Fitting a nanobody to a charged, looped surface

A protein surface made of loops, with lysines and a histidine set among small greasy patches, poses a mixed chemical problem. A binder must answer positive charge, cover the greasy spots and reach exposed backbone, all from one rigid scaffold. The target here is the mannose-1-phosphate guanyltransferase C-terminal domain-containing protein from Metazoa, and the binder is a nanobody. No binding was measured: structures and outcomes alike are the output of a prediction model.

Target sequence: MSLLAQELSLKMRSTILKDAVIKSNSWLESCIVGWRCCVGKWVRMEGTTVLGEDVIVKDEMYINGGQVLPHKSIATSVPEPQIIM
Starting nanobody: QVKLQESGGGLVQPGESLTLSCAVSVRDDSNRKDGWYRQAPGKQREMVASINSDGRTVYLDSVKGRFTVSRDNTKNTVKLQMNSLKPEDTAIYYCNADVIYSDDFDDYWGQGTQVTVSS

Co-folded model of the target and the binder:
């Protein structure tokens, strides 16, 4: 097991705005991560997911097409596109 | 050491009120988002209320107007005032804190306190 591989996060076609933090082992594809967002470990985001500013995504969440309003915290996976307020 | 400890849960009748308290002990808490989450049997955990470092609050739609989250001026206690309680508010309530640094953040949870609303 490679510790380096577990500490890396993959960001494909994604925009990460200022002061956002993405923790290790996360996968982001075609996403926009707003200012000061915190994305936990082992998170998968895809499907044109958009996080508003100051959003927290807890560890191990899966988000497919989530449009998340600012200041929300995601502690339950979003398996299908929807707006999270 | 970081410790979050909830108190104030219990059994109440519909329409009554409860105040949950969470003692939050963290070493570096200059930028912290505190919150209350709940999980009913057979359901997924959901955010009920949160309060960020500047005092901005966010609520679950179904509790707006009934629940109020607050933090004392020392940031050591986070409270959830729950008014007009309904049977659907029955759940284990968890205190949570996210301590946010410039390039990392830490996530901490309490053990939970049971709230039961029955007739």
């Amino acid at each position: 097991m490679s510790l380096l591989a577990q500490e890396l996060s993959l960001k494909m076609r994604s925009t990460i705005l200022k002061d956002a933090v993405i923790k290790s082992n996360s996968w982001l594809e075609s996403c926009i991560v707003g200012w000061r967002c915190c994305v936990g470990k082992w998170v998968r985001m895809e499907g044109t997911t958009v996080l508003g500013e100051d959003v927290i995504v807890k560890d191990e969440m899966y988000i497919n097409g989530g449009q998340v309003l600012p200041h929300k915290s995601i502690a339950t996976s979003v398996p299908e596109p929807q707006i999270i307020m | 050491q970081v410790k979050l400890q909830e108190s104030g849960g219990g059994l109440v009748q519909p329409g009554e009120s409860l105040t949950l308290s969470c003692a939050v002990s963290v070493r570096d808490d200059s930028n912290r988002k505190d919150g209350w989450y709940r999980q009913a049997p057979g359901k997924q955990r959901e955010m009920v209320a949160s309060i960020n470092s500047d005092g901005r609050t966010v609520y679950l739609d179904s509790v707006k107007g009934r629940f109020t989250v607050s933090r004392d001026n020392t940031k050591n206690t986070v409270k959830l005032q729950m008014n007009s309680l309904k049977p659907e508010d029955t759940a284990i309530y968890y205190c949570n804190a996210d301590v946010i640094y410039s390039d990392d953040f830490d996530d901490y949870w309490g053990q939970g306190t049971q709230v039961t609303v029955s007739s």

Residues are numbered sequentially along each chain. In the starting model, three aspartates of the third binding loop (CDR3) face lysines: D98 and D107 pair with target K58, and D104 with target K23. F105, also in CDR3, covers target V21, K23, C38, V39 and G40. K33 in CDR1 and R56 and V58 in CDR2 gather around target H71. Each design below edits the parent sequence, meaning the best one so far.

1. Problem: CDR3 residue I100 packs against target C38, and its neighbor D103 only grazes target V21. The swaps are I to L at position 100 and D to S at position 103. Does a greasy side chain of the same size do the same job?
Solution: The design comes out far behind in the prediction, and the parent sequence stays. The model finds no placement it trusts, so no new contacts can be read. Leucine is as greasy as isoleucine but branches differently, so shape may matter at C38, though the D103 swap could share the blame.

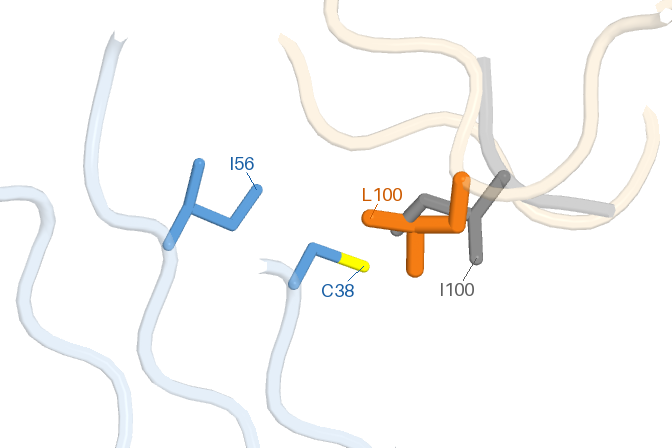
I to L at position 100 near target C38 and I56, laid onto the earlier design's pose, with the old side chain gray, the new one orange and target residues blue. These views use one predicted model apiece and draw its polar contacts as dashes; a bond that most other predictions lack is treated as absent in the text.

2. Problem: K33 packs on target I56 and hydrogen-bonds to S73 and to the backbone of H71. D98 packs on I56 and forms a salt bridge with K58, while Y59 in CDR2 lightly touches K72. The swaps are K to G at position 33, Y to S at position 59 and D to G at position 98. How much does the site rely on these side chains?
Solution: The predicted effect is strongly negative, and the parent sequence is kept. No reliable pose emerges. Glycine has no side chain to carry charge or cover I56, which probably contributes, but three swaps came together and their shares cannot be separated.

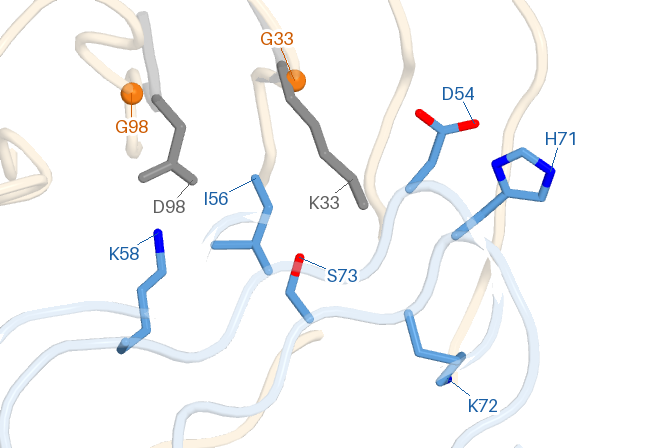
K to G at position 33 and D to G at position 98, laid onto the earlier design's pose, with target D54, I56, K58, H71, K72 and S73.

3. Problem: K33 still holds I56, S73 and the backbone of H71, and R56 packs on H71 and hydrogen-bonds to it. The swaps are K to R at position 33 and R to Y at position 56. Can one position take a broader positive group while the other gives its charge up for an aromatic ring?
Solution: This design comes out ahead in the prediction and becomes the new parent sequence. R33 now hydrogen-bonds to the backbone of target D54 and K72 and to S73, and packs on I56 and H71. Y56 keeps its packing on H71 without the hydrogen bond. Arginine's larger, hydrogen-bond-rich head group likely helps it serve several partners, though the gain belongs to the pair.

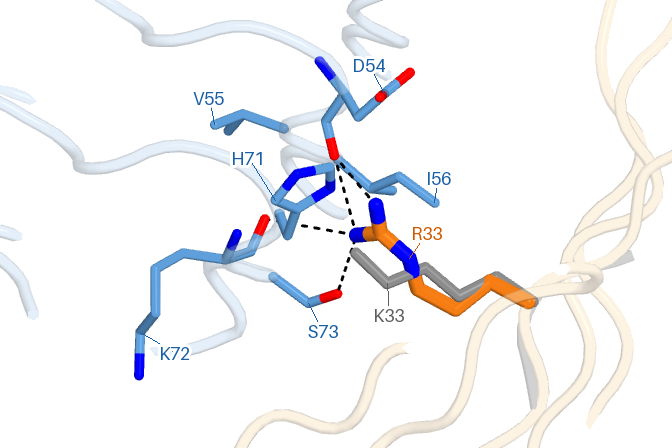
K to R at position 33, with target D54, V55, I56, H71, K72 and S73.

4. Problem: In CDR3, N96 hydrogen-bonds to target K58 and S102 brushes V21; in CDR2, Y59 touches K72 lightly. The swaps are Y to D at position 59, N to L at position 96 and S to G at position 102. Can a greasy residue stand in for a polar one beside a lysine?
Solution: The design falls far behind in the prediction and is dropped. The model offers no dependable pose to inspect. Leucine's side chain cannot hydrogen-bond to K58, a plausible part of the trouble, but the other two swaps may matter as well.

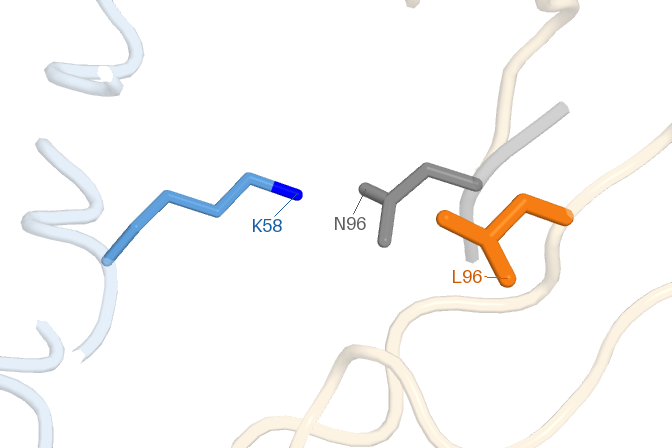
N to L at position 96, with target K58.

5. Problem: Binder D54, not to be confused with target D54, has no steady contact. V58 packs on target H71 and K72, and D98 packs on I56 while pairing with K58. The swaps are D to E at position 54, V to A at position 58 and D to V at position 98. Is a salt bridge worth trading for a greasy contact?
Solution: The predicted effect is positive, and all three swaps are carried forward. V98 keeps the packing on I56 but loses the salt bridge, A58 still packs on H71, and E54 remains without a steady contact. Elsewhere, R33 gains a salt bridge with target D54, N52 a hydrogen bond to that same residue, and Y37 one to S73. Valine suits greasy I56, and D107 still answers K58, which may be why the lost charge is tolerated. No single swap can claim the gain.

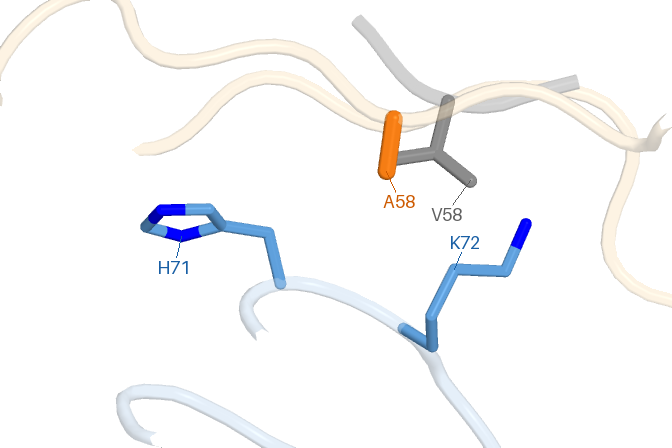
V to A at position 58, with target H71 and K72.

6. Problem: N52 in CDR2 hydrogen-bonds to target D54. F105 packs on V21, K23, C38 and V39, and its backbone hydrogen-bonds to K23. The swaps are N to Q at position 52 and F to L at position 105. Does the greasy patch need a ring, or just grease?
Solution: The design comes out far behind in the prediction, so the parent sequence stands. Its pose is too uncertain to yield contacts. Leucine is smaller than phenylalanine and has no aromatic ring, so it probably covers the patch less fully; the N52 swap may also contribute.

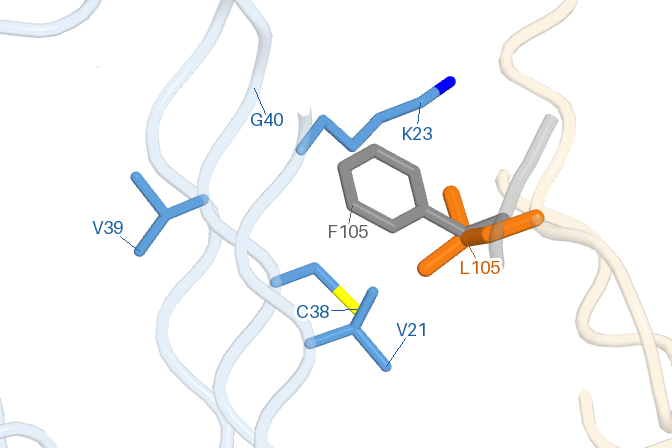
F to L at position 105, laid onto the earlier design's pose, with target V21, K23, C38, V39 and G40.

7. Problem: R33 forms a salt bridge with target D54, hydrogen-bonds to S73 and to the backbone of D54, H71 and K72, and packs on I56 and H71. F105 covers the patch around C38. The swaps are R to L at position 33 and F to R at position 105. What happens when charge and grease change places?
Solution: The predicted effect is heavily negative, and neither swap is kept. The model cannot settle on an interface. Leucine cannot pair with D54, and an arginine at 105 would probably sit poorly beside positively charged K23. The two effects are not separated.

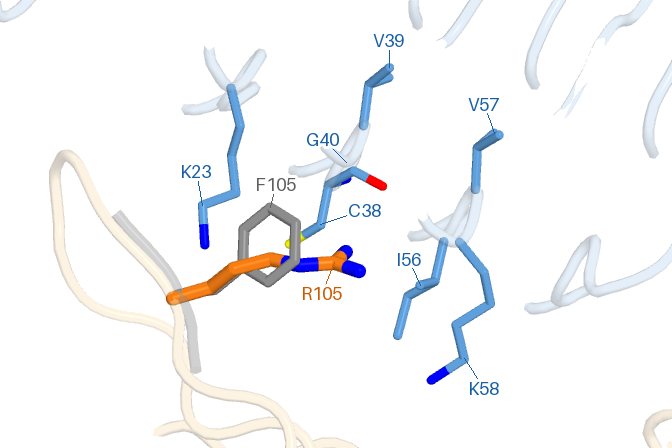
F to R at position 105, laid onto the earlier design's pose, with target K23, C38, V39, G40, I56, V57 and K58.

8. Problem: R33 holds the same network around D54, H71, K72 and S73, and V98 packs on I56. The swaps are R to Y at position 33 and V to S at position 98. Can a polar ring replace the arginine, and a small polar group the valine?
Solution: In the prediction this design lands far behind, leaving the parent sequence unchanged. No trustworthy pose is returned. Tyrosine lacks the positive charge that pairs with D54, and this likely hurts, with serine's poorer match to I56 a possible second cost.

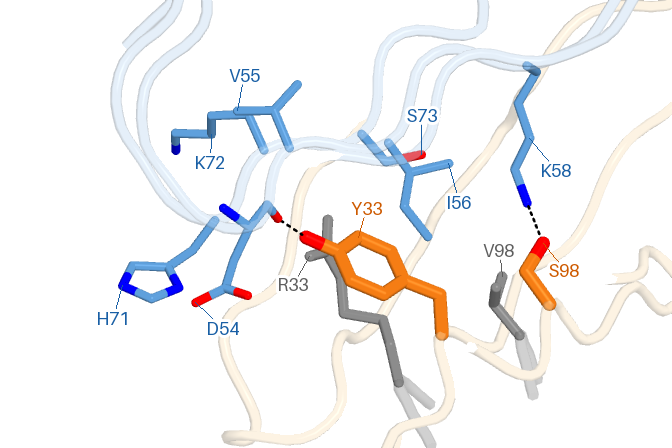
R to Y at position 33 and V to S at position 98, with target D54, V55, I56, K58, H71, K72 and S73.

9. Problem: D104 forms a salt bridge with target K23, and F105 packs on K23 and its greasy neighbors. The swaps are D to T at position 104 and F to R at position 105. Does this corner tolerate losing a negative charge and gaining a positive one?
Solution: The design comes out far behind in the prediction and goes no further. Again there is no firm pose to read. The swaps remove K23's negative partner and bring in a like charge, a likely source of repulsion, although the pair hides which swap costs more.

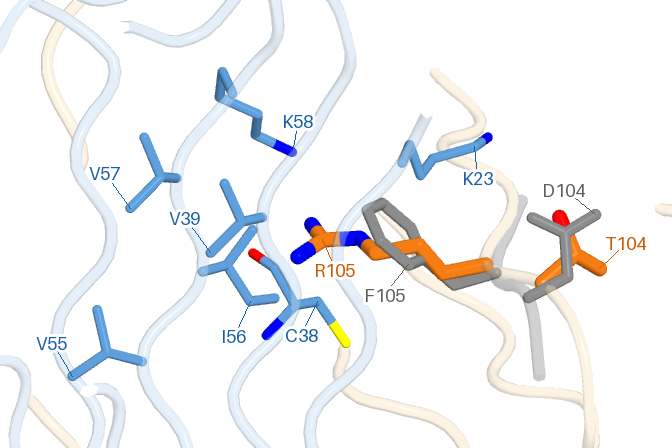
D to T at position 104 and F to R at position 105, laid onto the earlier design's pose, with target K23, C38, V39, V55, I56, V57 and K58.

10. Problem: Y56 and A58 in CDR2 both pack on target H71, while V99 in CDR3 makes no steady contact. The swaps are Y to R at position 56, A to S at position 58 and V to I at position 99. Would a positive side chain serve better than the ring beside H71?
Solution: The predicted effect is strongly negative, and the parent sequence remains. The binder shifts on the target. R56 now lies against target R36, S58 only grazes E53 and H71, and I99 stays out of contact. R33 loses its contacts with I56 and H71, though it reaches the backbone of R36, and Y37 that of H71. Like charges at R56 and R36 probably repel, but the swaps came as a set.

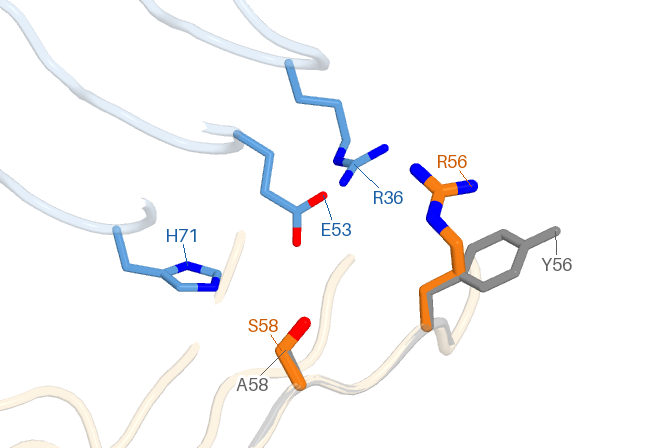
Y to R at position 56 and A to S at position 58, with the old binder laid onto the new pose and target R36, E53 and H71.

11. Problem: S50 in CDR2 lightly touches target H71, and N52 hydrogen-bonds to target D54. The swaps are S to L at position 50 and N to R at position 52. Do more grease and more charge strengthen this loop's hold?
Solution: The design drops far behind in the prediction and is set aside. L50 does pack on H71, as does M47, and R52 does form a salt bridge with D54. Yet the pose shifts, R52 also crowds target R36, and R33 loses its contacts with H71 and the backbone of K72. Repulsion between R52 and R36 is a likely cost, and the bulk of L50 may be another.

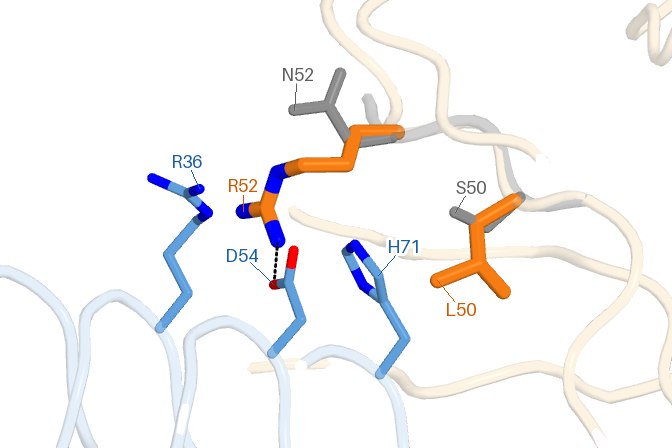
S to L at position 50 and N to R at position 52, with the old binder laid onto the new pose and target R36, D54 and H71.

12. Problem: I100 packs on target C38, and S102 skims V21. The swaps are I to L at position 100 and S to F at position 102. Can a large ring at 102 find greasy company while leucine covers C38?
Solution: This one comes out far behind in the prediction, and the parent sequence holds. No confident interface is modelled, so the ring's whereabouts are unknown. Leucine's different branching may again fit C38 less well, but the much bulkier F102 is an equally fair suspect.

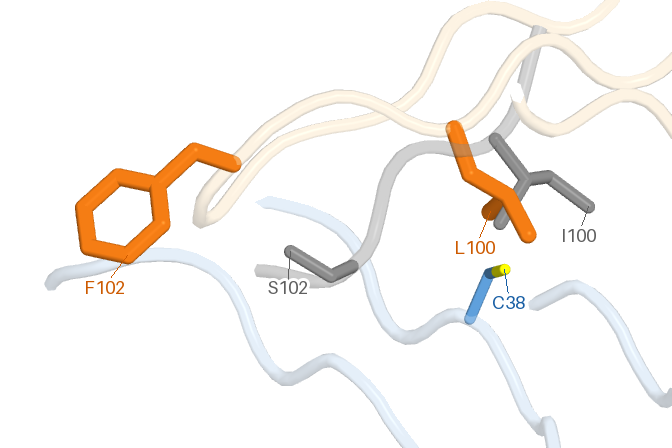
I to L at position 100 and S to F at position 102, with target C38.

13. Problem: N96 hydrogen-bonds to target K58, and S102 scarcely meets V21. The swaps are N to D at position 96 and S to P at position 102. Is a full negative charge better than a neutral polar group here?
Solution: The design comes out ahead in the prediction, and both swaps join the parent sequence. D96 forms a salt bridge with K58, while P102 touches V21 as lightly as serine did. Opposite charges attract, so D96 is the likelier source of the gain, but proline was never tested apart from it.

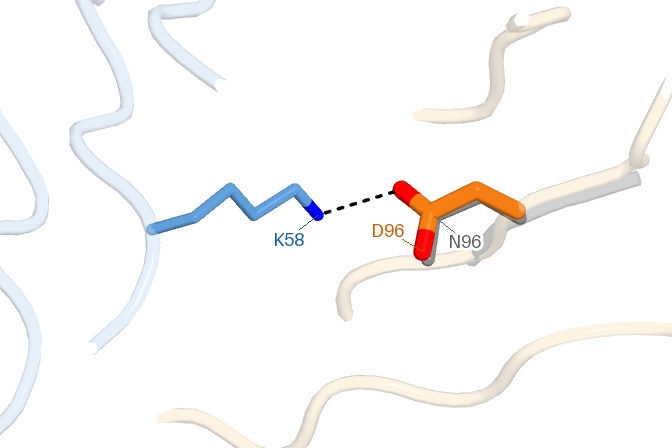
N to D at position 96, with target K58.

14. Problem: S50 now hydrogen-bonds to the backbone of target H71, and I100 packs on C38. The swaps are S to I at position 50 and I to E at position 100. Can grease replace a small polar group, and charge replace grease?
Solution: The predicted effect is sharply negative, and the parent sequence is retained. I50 only brushes H71 and S73, and E100 only brushes R36 and C38. R33 packs on D54 but loses its hold on H71 and the backbone of K72. Isoleucine's side chain cannot make serine's hydrogen bond, a probable part of the loss, with E100 a possible partner in it.

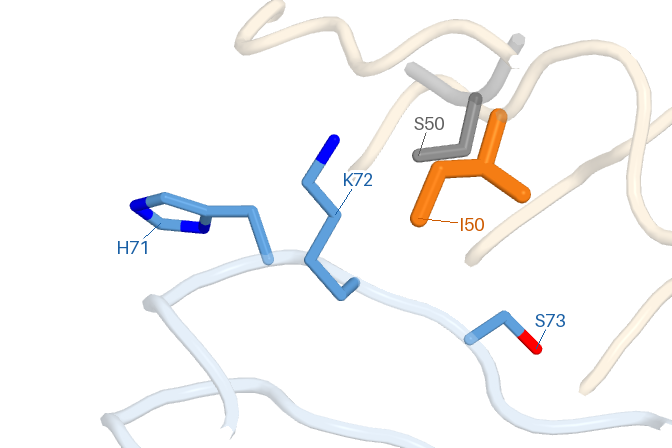
S to I at position 50, with target H71, K72 and S73.

15. Problem: Y56 packs on target H71, and V98 packs on I56. The swaps are Y to A at position 56 and V to F at position 98. Can a larger greasy group in CDR3 make up for a ring removed from CDR2?
Solution: The design comes out far behind in the prediction, so nothing is carried forward. F98 touches both I56 and C38, and F105 adds G40, but A56 has no steady contact and S50 loses its hydrogen bond to the backbone of H71. Alanine is too small to replace the ring, which probably outweighs the added grease, though F98's bulk may also do harm.

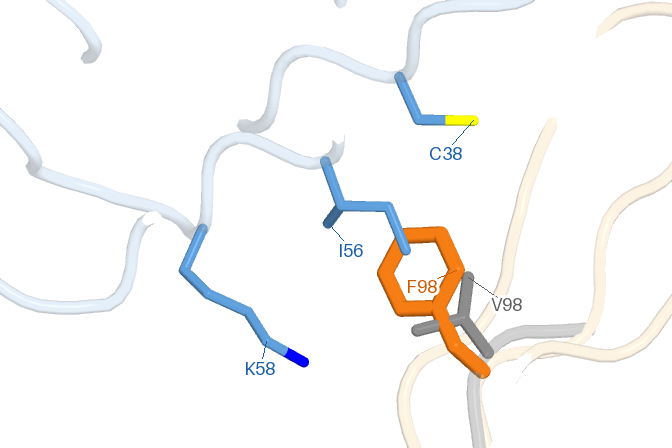
V to F at position 98, with target C38, I56 and K58.

16. Problem: P102 lightly touches target V21, and D107 in CDR3 packs on K58 and forms a salt bridge with it. The swaps are P to N at position 102 and D to E at position 107. Does the same charge on a longer side chain work as well?
Solution: The predicted effect is again strongly negative, and the parent sequence stays. E107 keeps the salt bridge but not the packing, and N102 still just touches V21. The pose shifts, and R33 loses its contacts with H71 and the backbone of K72. Glutamate's extra length may disturb a close fit, but these contacts do not fully explain so large a drop.

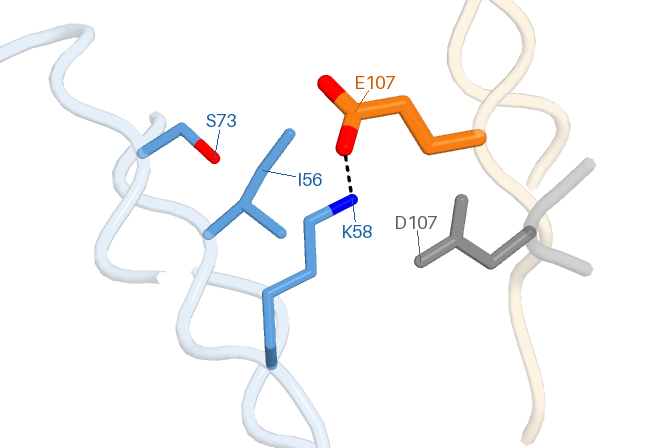
D to E at position 107, with target I56, K58 and S73.

The best design overall is therefore the parent sequence left by the N96 and S102 swaps. It comes out far ahead of the starting nanobody in the prediction, and its modelled interface is confident.

Final nanobody: QVKLQESGGGLVQPGESLTLSCAVSVRDDSNRRDGWYRQAPGKQREMVASINSEGYTAYLDSVKGRFTVSRDNTKNTVKLQMNSLKPEDTAIYYCDAVVIYPDDFDDYWGQGTQVTVSS

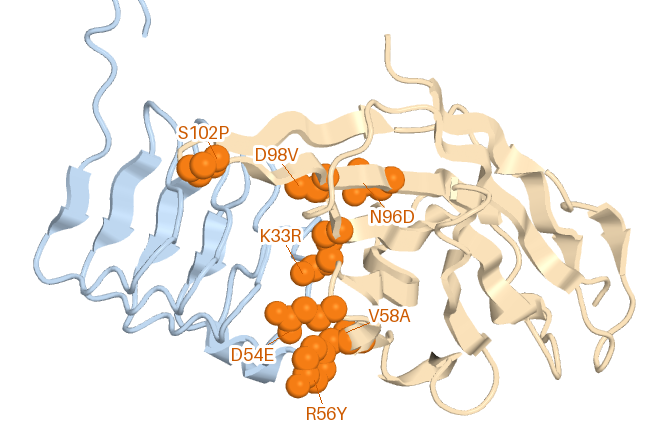
The whole final complex, with the target pale blue, the binder pale orange and the side chains that differ from the start shown as orange spheres.

What does this target want from a binder? The predictions favor an arginine at position 33, where it can pair with target D54 and reach the backbone around H71; glycine, leucine and tyrosine all appear in designs that fall far behind. They favor aspartates facing the lysines: D96 and D107 toward K58, and D104 toward K23. Length may count as well as charge, since glutamate at 107 appears in a losing design. Position 105 seems to want phenylalanine over the patch around C38, and neither leucine nor arginine appears there in a successful design. Position 98 suits a modest greasy side chain against I56, and position 100 an isoleucine against C38. In CDR2, a tyrosine at 56 beside H71, with small residues at 50 and 58, goes with the best predictions. What to avoid is new positive charge near target R36 or K23, and bulk or grease where a small polar group already bonds. Nearly all of this rests on swaps made together, so each lesson is a strong hint rather than an isolated result, and whether the final design truly binds remains unknown.